The target was an ester cyclase.

Target sequence: MSTIQEANKARIREFVQVVQNQQDVEACDRFFSPDFVNPDIEKVLATGKGETESFKDHVDGDKVLHRMLFRAFPDIRVSILDMAADGDKVWTMKRFQGTHLGPWMDVQPTGRSMCFEVVDIMRLQDGMIMDHQMVSTFERMVEHLRA

Starting nanobody, numbered sequentially along the chain: DVQLVESGGGLVQAGGSLRVSCAASGRTSSVFLYGWFRQAPGKEREFVAAIDTDDGSTYYADSVKGRFTISRDSAKNTVYLQMNSLKPEDTAVYYCAALSPGGVVFLDDPDDYNYWGQGTQVTVSS

All structures and binding outcomes here were computed, not measured in an assay.

## Round 1: Positions 32 and 105

The binder received F to L at position 32 and V to A at position 105. F32 had touched target R95, Q97 and C115, while V105 packed against C115 and hydrogen-bonded to it, backbone to backbone.

Think of the pair as a predicted upgrade to binding, making this the parent for the next round. Both side chains lost C115, but the backbone bond survived. Binder P101 now met C115, and G103 gained backbone bonds to target E117 and T137. Smaller residues may have let CDR3 settle closer, though neither mutation was tested alone.

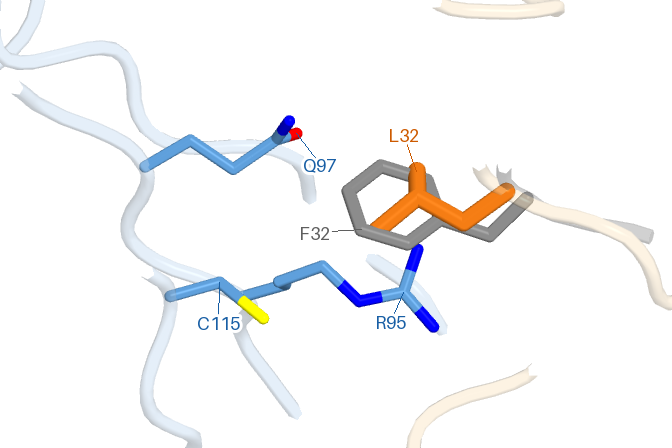
F to L at position 32, with the old side chain gray, the new one orange, and target R95, Q97 and C115 blue. These views use one predicted model apiece and draw its polar contacts as dashes; only those that persist from model to model count as bonds in the text.

## Round 2: Position 104

Next came V to F at position 104, where valine had contacted target T137, R140 and M141.

Taken on its own, the mutation appeared to favor predicted binding, and it was kept. The ring added target F116 and H144, perhaps filling that patch better. Binder S57 and Y59 also gained hydrogen bonds to target R77.

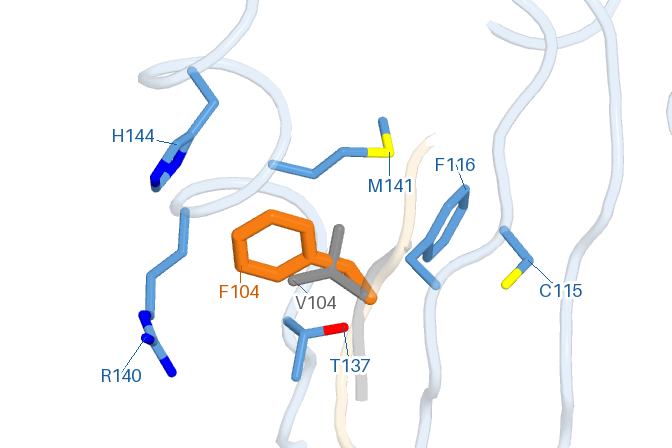
V to F at position 104, near target F116, T137, R140, M141 and H144.

## Round 3: Position 57

S to T at position 57 replaced the serine bonded to target R77.

With this mutation, the modelled complex stayed about as strong as before, so the parent remained. Threonine only grazed R77, suggesting that the bond mattered little.

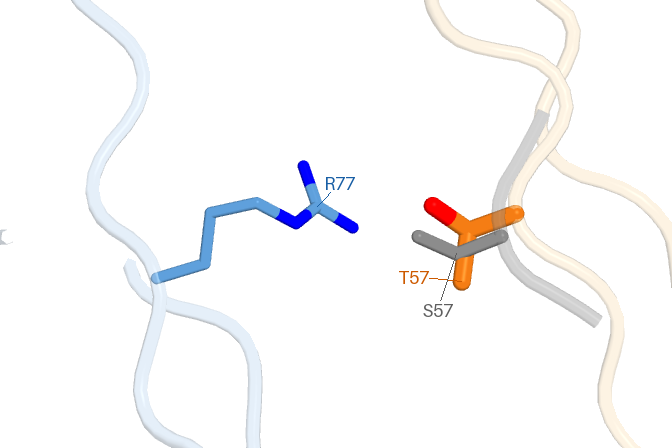
S to T at position 57, beside target R77.

## Round 4: Positions 101 and 103

This round combined P to Q at position 101 with G to Q at position 103. P101 had brushed target E117, while G103's backbone bonded to E117 and T137.

Think of these mutations as a downgrade to computed binding; both were dropped. Q101 still brushed E117. Q103 packed against T137 but lost a bond to E117, and binder Y59 lost its bond to target R77. Proline or glycine may have supported the loop's shape.

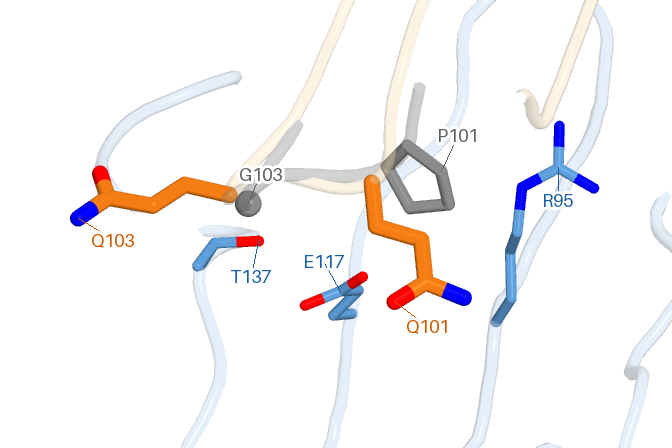
Glutamine mutations at positions 101 and 103, near target R95, E117 and T137.

## Round 5: Position 109

D to Y at position 109 replaced an aspartate that scarcely reached target R112.

By itself, this appeared to disfavor modelled binding, and it was discarded. Tyrosine made similarly faint contact, so the contacts did not explain the decline.

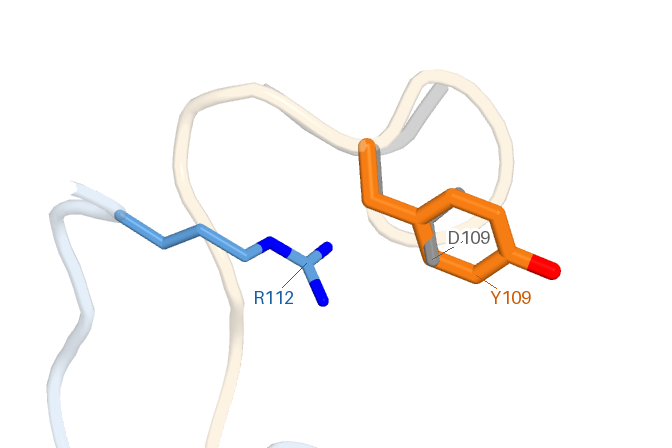
D to Y at position 109, beside target R112.

## Round 6: Position 52

D to W at position 52 changed a residue hydrogen-bonded to target Q97.

After this mutation, the complex's predicted strength was about the same, and the parent stayed. Tryptophan lay against target R95, Q97 and C115, and binder D54 formed salt bridges with R77 and R95. Binder S57 and Y59 lost their R77 bonds, possibly offsetting those gains.

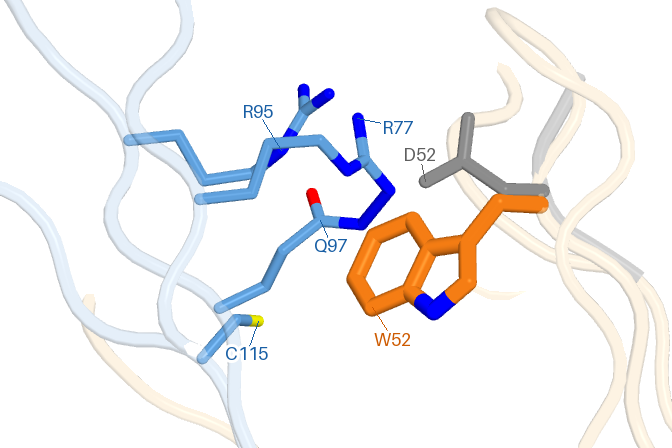
D to W at position 52, near target R77, R95, Q97 and C115.

## Round 7: Position 106

F to L at position 106 replaced a ring nestled among target R112, M114, M141, H144 and L145.

Think of it as a predicted step down in binding; F106 stayed. Leucine kept those neighbors except M141, and probably filled the largely hydrophobic pocket less completely.

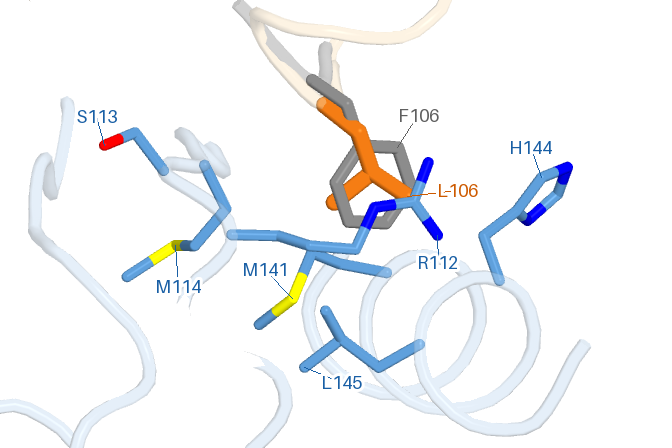
F to L at position 106, among target R112, M114, M141, H144 and L145.

## Round 8: Positions 105 and 106

A to M at position 105 accompanied F to H at position 106. A105 had paired with target C115's backbone, next to F106's pocket.

Taken together, they appeared to disfavor computed binding strongly, and were dropped. No reliable bound arrangement emerged. Methionine's bulk, histidine's polarity or both could have been responsible.

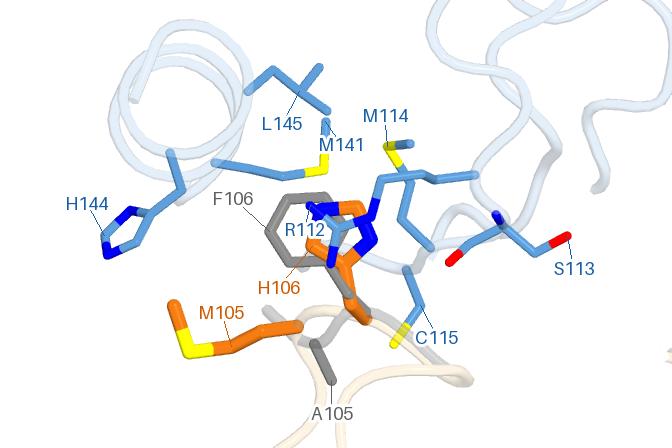
Mutations to M105 and H106, overlaid on the parent's pose near target M114, C115, M141 and H144.

## Round 9: Position 104

F to L at position 104 replaced the ring touching target F116, T137, R140, M141 and H144.

Owing to this mutation, the modelled complex strengthened, giving a new parent. Leucine retained only F116, R140 and M141, and binder S57 and Y59 lost their bonds to target R77. Contacts alone did not explain the gain, but leucine may have reached further than valine while fitting more easily than phenylalanine.

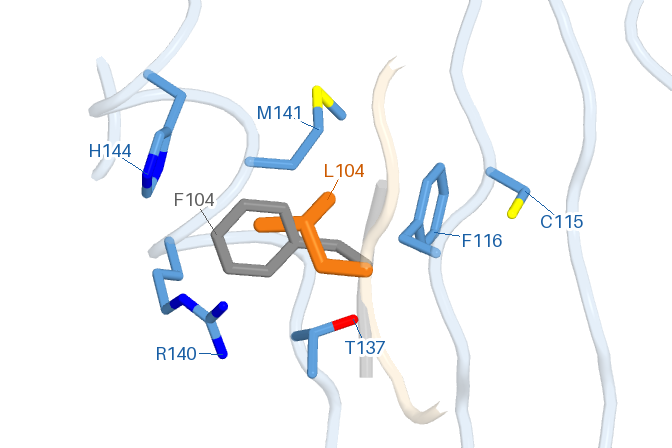
F to L at position 104, near target F116, T137, R140, M141 and H144.

## Round 10: Position 107

L to N at position 107 changed a residue that rested on target S113 and M114 and paired with S113's backbone.

Think of this as a large downgrade to predicted binding; it was not kept. The variant could not be placed reliably, perhaps because the shorter, polar asparagine sacrificed hydrophobic packing.

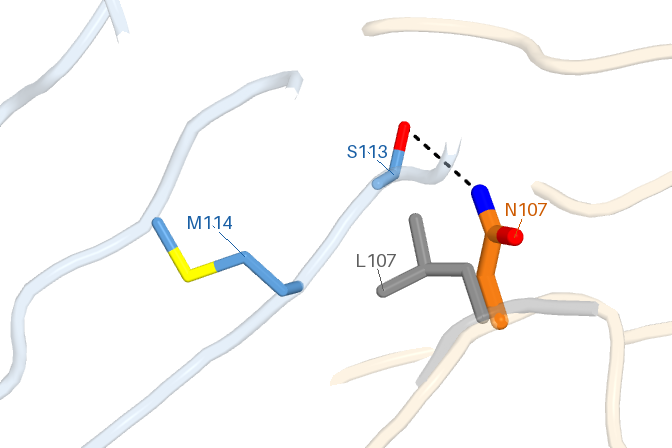
L to N at position 107, beside target S113 and M114.

## Round 11: Position 108

D to P at position 108 replaced the aspartate salt-bridged to target R112.

On its own, it appeared to disfavor modelled binding sharply, and the parent stood. No convincing pose was found. Proline removed the charge and constrained the backbone, and either might have mattered.

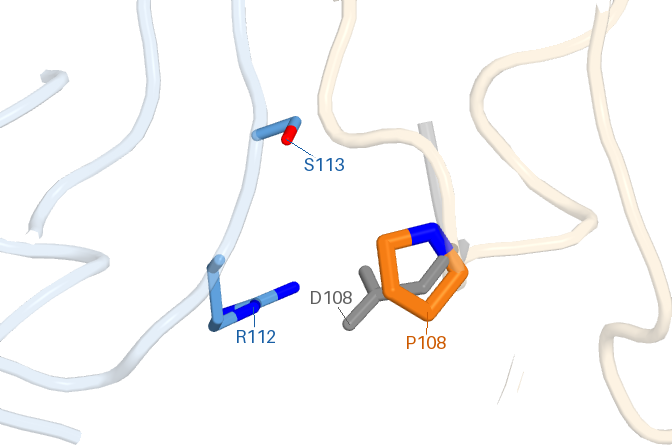
D to P at position 108, overlaid on the parent's pose beside target R112 and S113.

## Round 12: Positions 59 and 106

Y to T at position 59 came with F to I at position 106. Y59 had leaned on target S113, while F106 occupied its pocket.

Owing to the pair, the predicted complex weakened greatly, and neither was retained. T59 hardly reached S113, while I106 kept the ring's neighbors. Binder L32 and D52 gained bonds to target R95, but G103 lost its backbone pairing with target E117. The binder may have shifted, though the mutations' effects could not be separated.

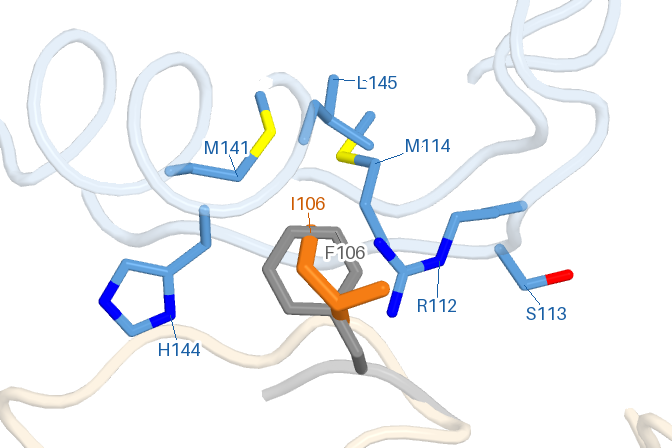
F to I at position 106, among target R112, M114, M141, H144 and L145.

## Round 13: Position 107

L to Y at position 107 revisited the leucine lying against target S113 and M114.

Think of this as an upgrade to computed binding, and it was carried forward. Tyrosine preserved those contacts and the backbone bond, reached target C115 and hydrogen-bonded to Q97. Unlike asparagine, it probably supplied a polar group without giving up packing.

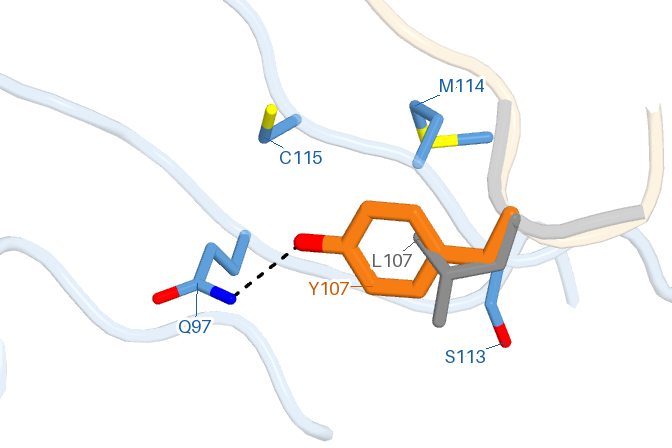
L to Y at position 107, near target Q97, S113, M114 and C115.

## Round 14: Position 108

D to E at position 108 lengthened the acidic side chain paired with target R112.

Taken alone, it appeared to disfavor predicted binding heavily, so D108 stayed. The variant had no dependable pose despite keeping its charge, suggesting that aspartate's geometry mattered.

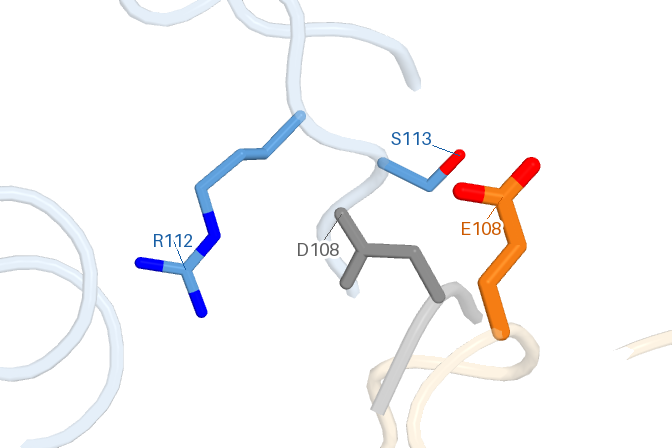
D to E at position 108, beside target R112 and S113.

## Round 15: Position 106

F to I at position 106, this time alone, replaced the ring contacting target R112, M114, M141, H144 and L145.

Owing to this mutation, the modelled complex weakened greatly, and the parent remained. No trustworthy pose emerged. Isoleucine, which branches near the backbone, was probably a poor substitute for a flat ring.

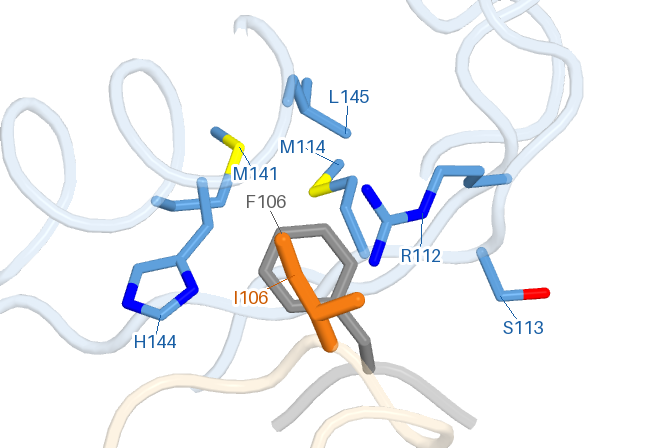
F to I at position 106, near target R112, M114, M141, H144 and L145.

## What this target wants

The best design came from round 13 and carried L32, L104, A105 and Y107. It was predicted to bind far better than the start, with a confidently modelled interface.

Final sequence: DVQLVESGGGLVQAGGSLRVSCAASGRTSSVLLYGWFRQAPGKEREFVAAIDTDDGSTYYADSVKGRFTISRDSAKNTVYLQMNSLKPEDTAVYYCAALSPGGLAFYDDPDDYNYWGQGTQVTVSS

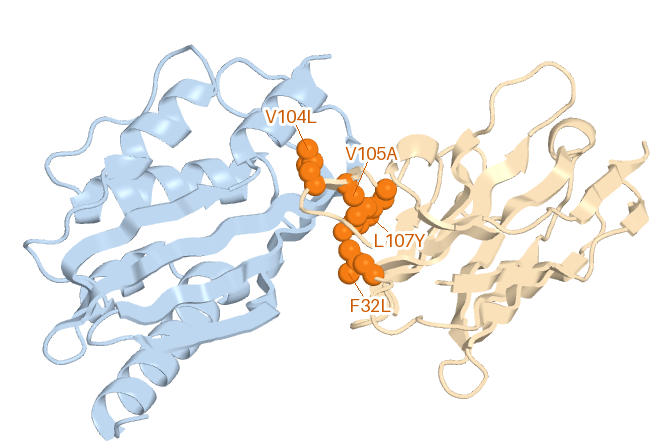
The final complex, with the target pale blue, the binder pale orange and mutated side chains as orange spheres.

The predictions favor a CDR3 whose backbone at positions 103, 105 and 107 pairs with the target strand at E117, C115 and S113. Around that pairing, they prefer leucine at 104 against target R140 and M141, phenylalanine at 106 between strand and helix, tyrosine at 107 reaching target Q97, and aspartate at 108 facing target R112. Binder L32 and A105 were favored as a pair, while positions 52 and 57 tolerated the mutations tried.

The predictions argue against losing the F106 ring, putting a small polar residue at 107, or replacing D108, even with glutamate. Tyrosine at 109 and paired glutamines at 101 and 103 also look best avoided.